Substitutions in a helical minibinder against NAD(+) diphosphatase

The site on this NAD(+) diphosphatase mixes aromatic and aliphatic side chains with arginines and carboxylates, many of them on loops. A binder has to cover the nonpolar surface while accommodating the charges around it.

The target sequence: MVRSIFDSPASHGEASTRVAFAHNRLDRQSEDRPDDAAERALSHPGARAFAIGRACAVLADEGEPKALFSLAELAPLSAEPGEAVLLGYEADGAPRLAVPVPFERDGAPDAFEAIDLRTIYTTGRLSGERLGELAQATSLVTWNRSARFCGHCGAPTHKRAGGYRRECSACGTSVFPRTDPVVIMLVVDEARDRCLLGRSPHFRPGMYSCLAGFLEPGETVEDAVRRETMEESGIAVARVRYHASQPWPMPHTLMIGLYGEAASGEISHATSELEDCRWFAREETAAMLDRAVDEGTAGPPDGAIANRLMRDWIDWPHG

The starting binder, of three helices and 63 residues: MTEKEKEQQKKIDELIERLREQGKGKGVDPNAEDFMLWIIYLWARYEIRRGNITIEEVEDLFL

Co-folded model of the target and the binder:
């Protein structure tokens, strides 16, 4: 007898280890962040830092992509070491940091390349662990950049705790890094062996993906799945099962991947922002994940959490 | 939608098109680009409609 995916413990191992951005293995030492933590780490001879521009990271070509720079190498990049953030430590104790630079994409000096994060991810410029560290680096630098002024009184803020807190210079209010939770769900109709996918008007023709939406204040991830699915498709969801999560550094989102058990079958688009929402058979879903977008219906790329949800459902024992 | 919401939506749509244009010729897989731009769109729209951020601030984050 084939077990329902909704009744089983996570038998695929930890699915989060099979998505992009998820392989950051730095020792965070999150309980040991004095206000000068980043400055002290920068004085260590093994210290290396990502250089983070506006929606981009700086790479150098030394026969292979180089993304981590010594303090001396950061000098020609107009880096702001006073705004360095501490990411954590390698197993040997070498610190890893991120430092803001003033470049937009394509604006770096000749020896360097300022590359947007979408290109770095999709072209494989960085490996799994380095890509995961870059996700942390980008999210933390972006937040620090956006929190330079107090939302309470408007005065400038100061970096504290190695970049994990900003403190208002006037009123003393502290603010902390954001992690914006999004549910992304594959809704499955087990009785009819099909899943629910949708497409944004912004997608190229034929592209479909899982439904997704941000948590509302005070909402559980399960209730967010039910609400978003109803709003976007009119489909009622019964059981909800966590599957995986994915850091998403554009700008500092946490994608929470879940399965939803369909409890109704009739799709309604009444209030949907989706251009289309449909049921897909298991076999059609499998075919679309390997197809180029111009060759018919296509799905999200390998390494995206939506792809992981779809593939793990497709591969679930079903007979 | 109010006139303010219509103008915000237009600017968000323009942001997405500018980001797509920046990706042309960079070797970005089209399926990956669509997924990434979609998540950026969802985030920007959600934050702007809640009043947490202005469209200009979103442009500063991504452009």
């Amino acid at each position: 007898m084939v077990r329902s995916i909704f009744d089983s413990p996570a038998s695929h191992g930890e699915a989060s280890t099979r998505v992009a951005f998820a392989h950051n293995r730095l020792d965070r030492q999150s309980e040991d962040r004095p206000d000068d933590a980043a400055e002290r780490a920068l004085s260590h001879p093994g210290a290396r830092a990502f250089a983070i521009g506006r929606a981009c990271a700086v790479l150098a070509d030394e026969g292979e992509p180089k993304a981590l720079f010594s303090l001396a190498e950061l000098a020609p990049l107009s880096a702001e070491p006073g705004e360095a953030v501490l990411l954590g430590y390698e197993a040997d104790g070498a610190p890893r940091l991120a430092v803001p630079v003033p470049f937009e994409r394509d604006g770096a000096p000749d020896a360097f390349e300022a590359i947007d994060l979408r290109t770095i991810y999709t072209t494989g410029r960085l490996s799994g662990e380095r890509l995961g560290e870059l996700a942390q680096a980008t999210s933390l630098v972006t937040w620090n950049r956006s929190a330079r002024f107090c939302g309470h009184c408007g005065a400038p803020t100061h970096k504290r705790a190695g970049g994990y807190r900003r403190e208002c210079s006037a009123c003393g209010t502290s603010v902390f890094p954001r992690t914006d939770p999004v549910v992304i769900m594959l809704v499955v109709d087990e009785a009819r062996d099909r899943c629910l996918l949708g497409r944004s008007p912004h997608f190229r023709p034929g592209m479909y993906s899982c439904l997704a939406g941000f948590l509302e204040p005070g909402e559980t991830v399960e209730d967010a799945v039910r609400r978003e699915t109803m709003e976007e498709s009119g489909i009622a969801v019964a059981r909800v099962r966590y599957h995986a999560s994915q850091p998403w550094p554009m700008p500092h989102t946490l994608m929470i991947g879940l399965y939803g058990e369909a409890a109704s079958g009739e799709i309604s688009h009444a209030t949907s922002e989706l251009e289309d929402c449909r049921w897909f058979a298991r076999e059609e879903t499998a075919a679309m994940l390997d197809r180029a977008v111009d060759e018919g219906t296509a799905g999200p790329p390998d390494g995206a959490i939506a792809n992981r949800l779809m593939r793990d459902w497709i591969d679930w024992p079903h007979g | 939608m109010t006139e303010k919401e219509k103008e915000q939506q237009k600017k968000i749509d323009e942001l997405i098109e500018r980001l797509r244009e920046q990706g042309k010729g960079k070797g970005v897989d089209p399926n990956a680009e669509d997924f990434m731009l979609w998540i950026i769109y969802l985030w920007a729209r959600y934050e702007i409609r809640r009043g947490n951020i202005t469209i200009e601030e979103v442009e500063d984050l991504f452009l």

All structures were modelled, and every effect came from comparing predicted interfaces, with nothing measured. Each variant was judged against the template, the best design up to that point, and its substitutions are all in the binder.

Glutamate 33 to leucine with glutamate 47 to alanine was predicted to be neutral, and the template stayed. These second-helix residues gave up salt bridges to target Arg204 and Arg178, respectively, which suggested that neither pairing was essential.

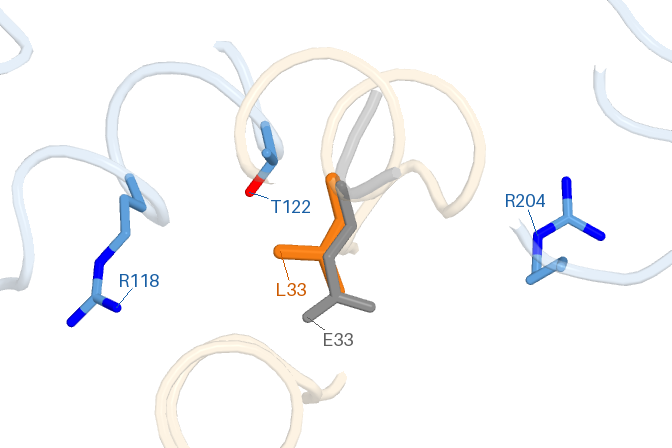
Glutamate 33 to leucine near target Arg118, Thr122 and Arg204, with the old side chain gray, the new one orange and target residues blue. Only one of the repeated predictions is pictured each time, with dashes for its possible hydrogen bonds; the discussion ignores those that don't recur across predictions.

Aspartate 29 to alanine with aspartate 34 to proline ranked worse. Loop residue 29 made little contact either way. Pro34 still lay against target Phe203, Arg204 and Met207, but lacked the aspartate's salt bridge and backbone hydrogen bond to Arg204. Proline may also have strained the second helix.

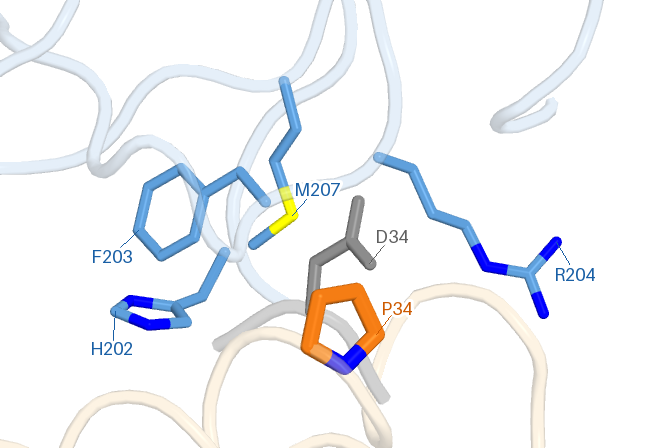
Aspartate 34 to proline beside target Phe203, Arg204 and Met207.

Phenylalanine 35 to tyrosine with isoleucine 39 to leucine was predicted to be beneficial and became the template. In the second helix, Tyr35 kept target Trp248, Ala304 and Ala306 and exchanged Ile184 for Pro300 and Pro301, while binder Trp38 picked up Ile184. Leu39 retained target Trp248 and Met255. A better nonpolar fit was plausible, though neither substitution could be credited alone.

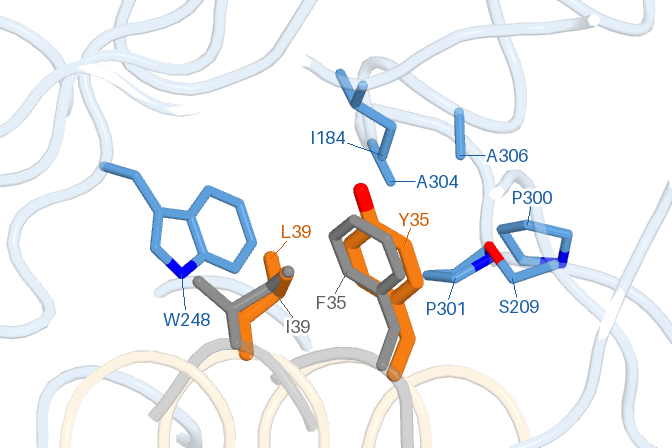
Phenylalanine 35 to tyrosine and isoleucine 39 to leucine, with target Ile184, Trp248, Pro300 and Pro301.

Alanine 32 to phenylalanine with leucine 37 to glutamate was expected to reduce affinity sharply. Early in the second helix, Phe32 added target Tyr121 and Trp248 to the alanine's partners, Thr122 and Pro301, and Glu37 formed a salt bridge with target Arg118. These gains did not explain the result, though the ring may have crowded a tight space.

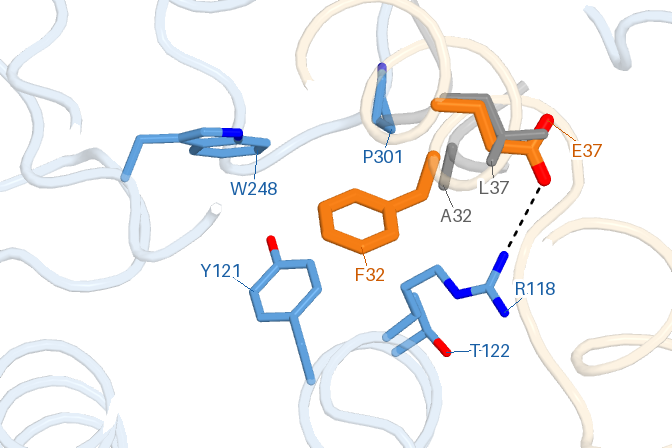
Alanine 32 to phenylalanine and leucine 37 to glutamate among target Arg118, Tyr121, Thr122 and Trp248.

Glutamine 9 to glutamate with tyrosine 35 to alanine gave a large predicted loss. Position 9, in the first helix, had no lasting target contact in either form. Ala35 lost the ring's packing on target Trp248, Ala304 and Ala306 and only grazed Pro300 and Pro301, so an emptied pocket was the likelier cause.

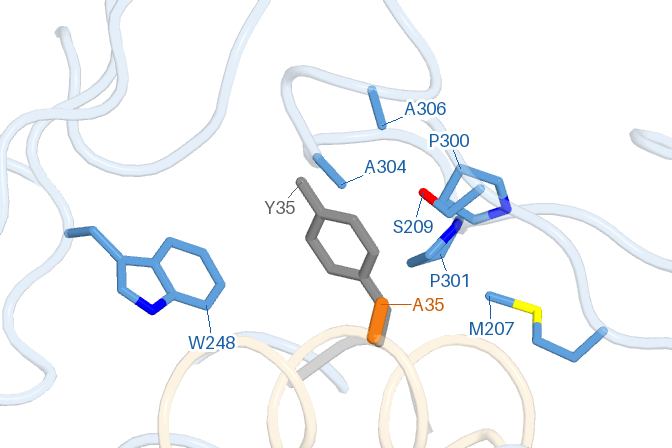
Tyrosine 35 to alanine facing target Trp248, Pro300, Pro301 and Ala306.

Leucine 19 to alanine with glutamate 47 to isoleucine ranked far worse. In the first helix, Ala19 kept a backbone hydrogen bond to target Arg118 but no longer packed against it. Ile47 lost the bridge to target Arg178, but an earlier variant had tolerated that, pointing to the missing leucine or to isoleucine itself.

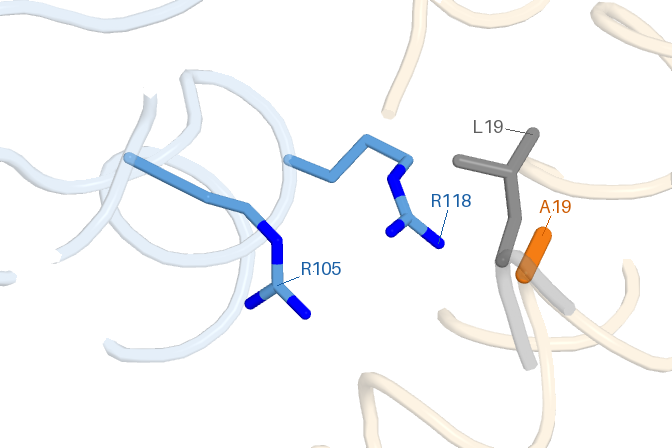
Leucine 19 to alanine near target Arg105 and Arg118.

Aspartate 29 to proline with aspartate 60 to glutamate was predicted to stabilize the complex, and both were carried forward. Pro29 only brushed target Thr122, and third-helix Glu60 lacked the aspartate's salt bridge to target Arg54. Binder Pro30 gained packing on target Val293. The contacts explained little, but proline may have stiffened the loop entering the second helix.

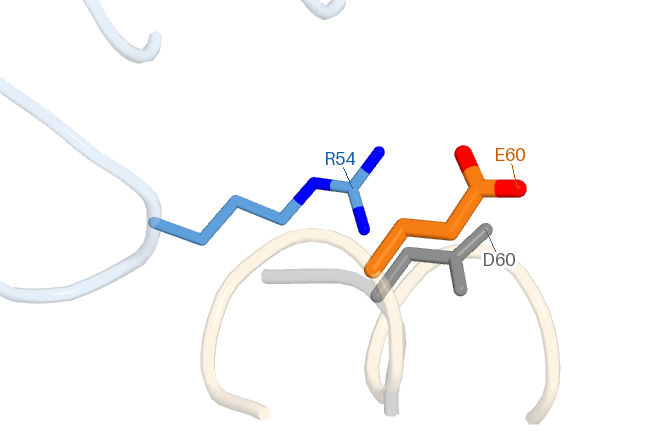
Aspartate 60 to glutamate beside target Arg54.

Leucine 42 to tyrosine with leucine 63 to lysine was predicted to be deleterious. Both leucines had been marginal contacts. Second-helix Tyr42 packed on target Gly213 and Phe214 and hydrogen-bonded to Glu228, while terminal Lys63 paired with target Glu104. However, binder Trp38 lost target Ile184 and binder Phe62 lost target Met250 and Pro251, perhaps a greater cost.

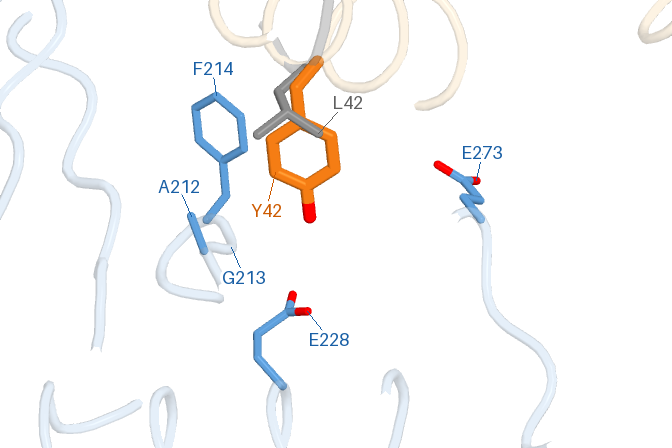
Leucine 42 to tyrosine near target Gly213, Phe214 and Glu228.

Leucine 19 to glutamate with alanine 32 to tryptophan was predicted to destabilize the complex severely. Glu19 traded packing on target Arg118 for salt bridges to Arg105 and Arg118, but approached the like-charged Asp116. Trp32 reached target Trp248, Gly303 and Ala304, while binder Val28 lost target Thr122. Repulsion, crowding or both could have been responsible.

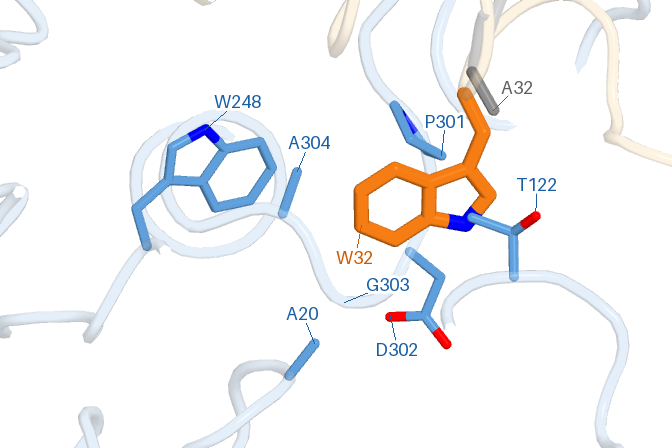
Alanine 32 to tryptophan among target Thr122, Trp248, Pro301 and Ala304.

Lysine 26 to asparagine with glutamate 33 to leucine ranked below the template. Asn26, in the loop after the first helix, lost the salt bridge to target Asp106. Position 33 had little target contact before or after, and leucine there had appeared in a neutral variant, so the missing lysine was the stronger suspect.

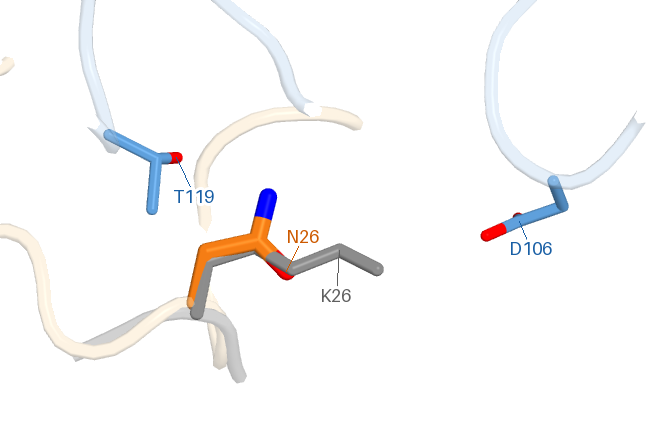
Lysine 26 to asparagine near target Asp106 and Thr119.

Leucine 19 to phenylalanine with alanine 32 to phenylalanine was expected to reduce affinity. Phe19 kept the backbone hydrogen bond to target Arg118 without the leucine's packing. Phe32 reached target Trp248, but binder Val28 slipped off target Thr119 and Thr122, again consistent with crowding.

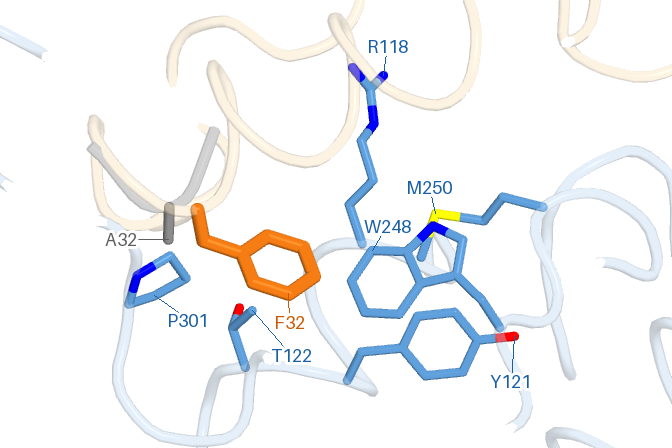
Alanine 32 to phenylalanine among target Tyr121, Thr122, Trp248 and Pro301.

Leucine 42 to glutamine with tryptophan 43 to aspartate ranked far worse. The variant could not be placed reliably on the target, so its contacts were unknown. In the template's second helix, Trp43 had packed on target Phe214 and Pro251 and hydrogen-bonded to Asp180. Aspartate would probably cover that surface poorly and repel Asp180.

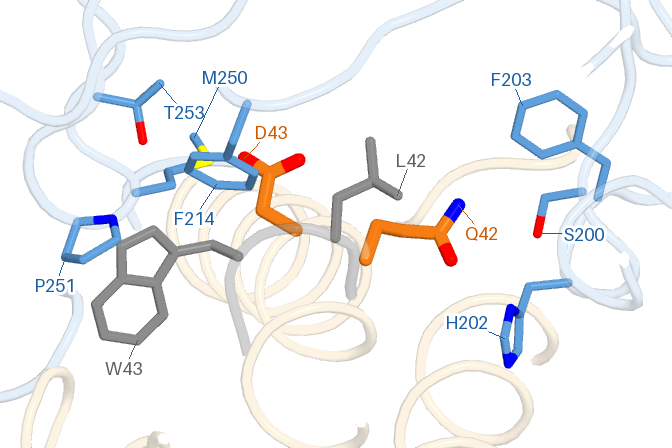
Leucine 42 to glutamine and tryptophan 43 to aspartate, laid onto the earlier design's pose near target Phe203, Phe214 and Pro251.

Aspartate 13 to glutamine with glutamine 22 to tryptophan brought a predicted loss. In the first helix, Gln13 replaced a hydrogen bond to target His202 with packing alone. Trp22 lay on target Arg105, as glutamine had, and on Asp106. The lost bond or a bulky ring among charges might have accounted for it.

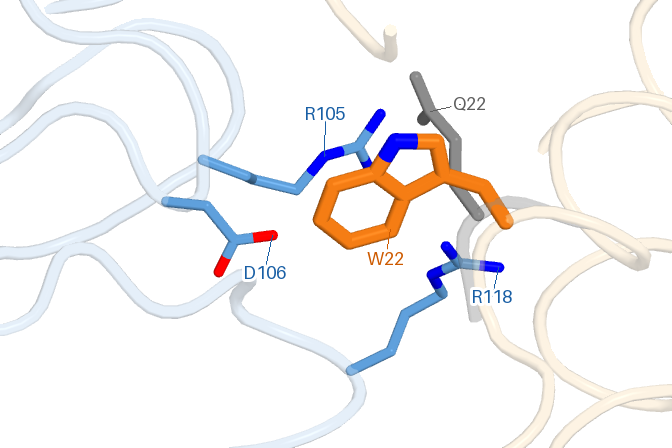
Glutamine 22 to tryptophan beside target Arg105 and Asp106.

Isoleucine 40 to valine with tyrosine 46 to valine ranked about level with the template, which was retained. Val40 had less contact with target Met250, while Val46 still packed on target Phe214. These second-helix positions apparently tolerated smaller nonpolar side chains.

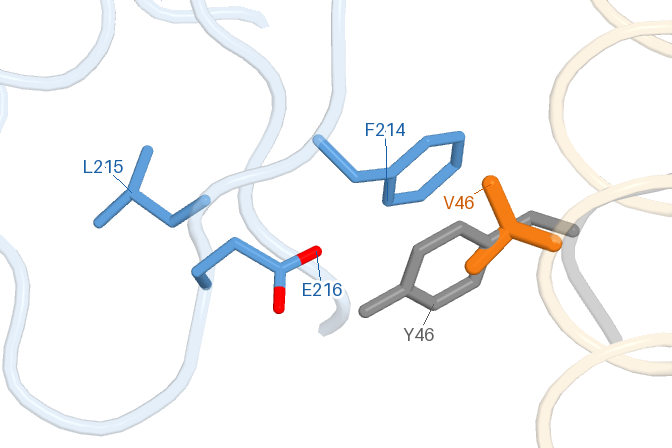
Tyrosine 46 to valine near target Phe214, Leu215 and Glu216.

Lysine 26 to glutamate with leucine 63 to glutamine was predicted to be deleterious. Glu26 found a salt bridge with target Arg105 but put negative charge beside Asp106, the lysine's former partner. Gln63 packed on target Arg54 and Glu104, while binder Phe62 lost target Pro251. Either change could have contributed.

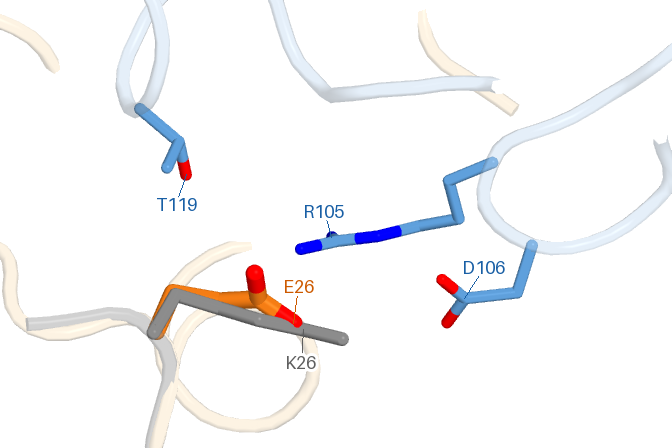
Lysine 26 to glutamate near target Arg105, Asp106 and Thr119.

Valine 28 to glutamate with methionine 36 to alanine was predicted to destabilize the complex. Loop residue Glu28 bonded to target Arg118 and Thr119, but left Thr122 and neared the like-charged Asp116. In the second helix, Met36 had spanned target Arg118, Tyr121, Thr122, Trp248 and Met250, whereas alanine reached only Arg118. The polar gains probably could not replace that packing.

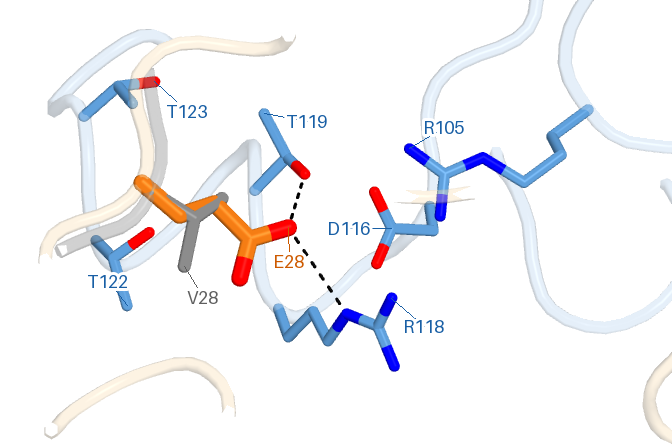
Valine 28 to glutamate among target Asp116, Arg118, Thr119 and Thr122.

Glutamate 33 to tyrosine with leucine 37 to isoleucine ranked worse. Tyr33 gained packing on target Arg118, which residue 37 only skimmed in either form. Binder Leu19 lost its backbone hydrogen bond to that arginine while binder Gln22 and Phe62 gained bonds to it, leaving no clear explanation.

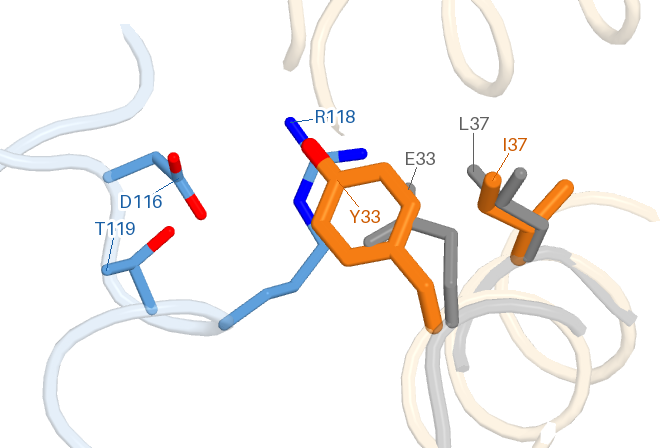
Glutamate 33 to tyrosine and leucine 37 to isoleucine near target Asp116, Arg118 and Thr119.

The best design combined Pro29, Tyr35, Leu39 and Glu60. It ranked far better than the start, with a confidently predicted interface.

Its sequence: MTEKEKEQQKKIDELIERLREQGKGKGVPPNAEDYMLWLIYLWARYEIRRGNITIEEVEELFL

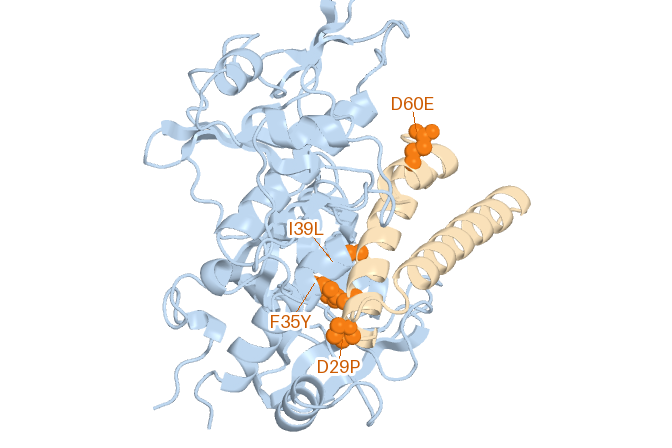
The final complex, with the target pale blue, the binder pale orange and side chains that differ from the start as orange spheres.

Because substitutions came in pairs, preferences at single positions remained inferences. The predictions favored a nonpolar face on the binder's second helix: an aromatic ring at 35 against target Trp248, Pro300 and Pro301, methionine at 36 across Tyr121 and Met250, leucine at 39 on Met255, and tryptophan at 43 beside Phe214 and Asp180. They also favored keeping binder Trp38 on target Ile184 and binder Phe62 on target Met250 and Pro251.

Around that core, the better-ranked designs had a small alanine at 32, proline at 29, leucine at 19 against target Arg118, lysine at 26 facing target Asp106, and aspartate at 34 bonded to target Arg204. Positions 40 and 46 appeared to accept valine. The predictions argued against large rings at 32, trimming 35 or 36 to alanine, and acidic side chains near target Asp106, Asp116 or Asp180, even where a new salt bridge came with them.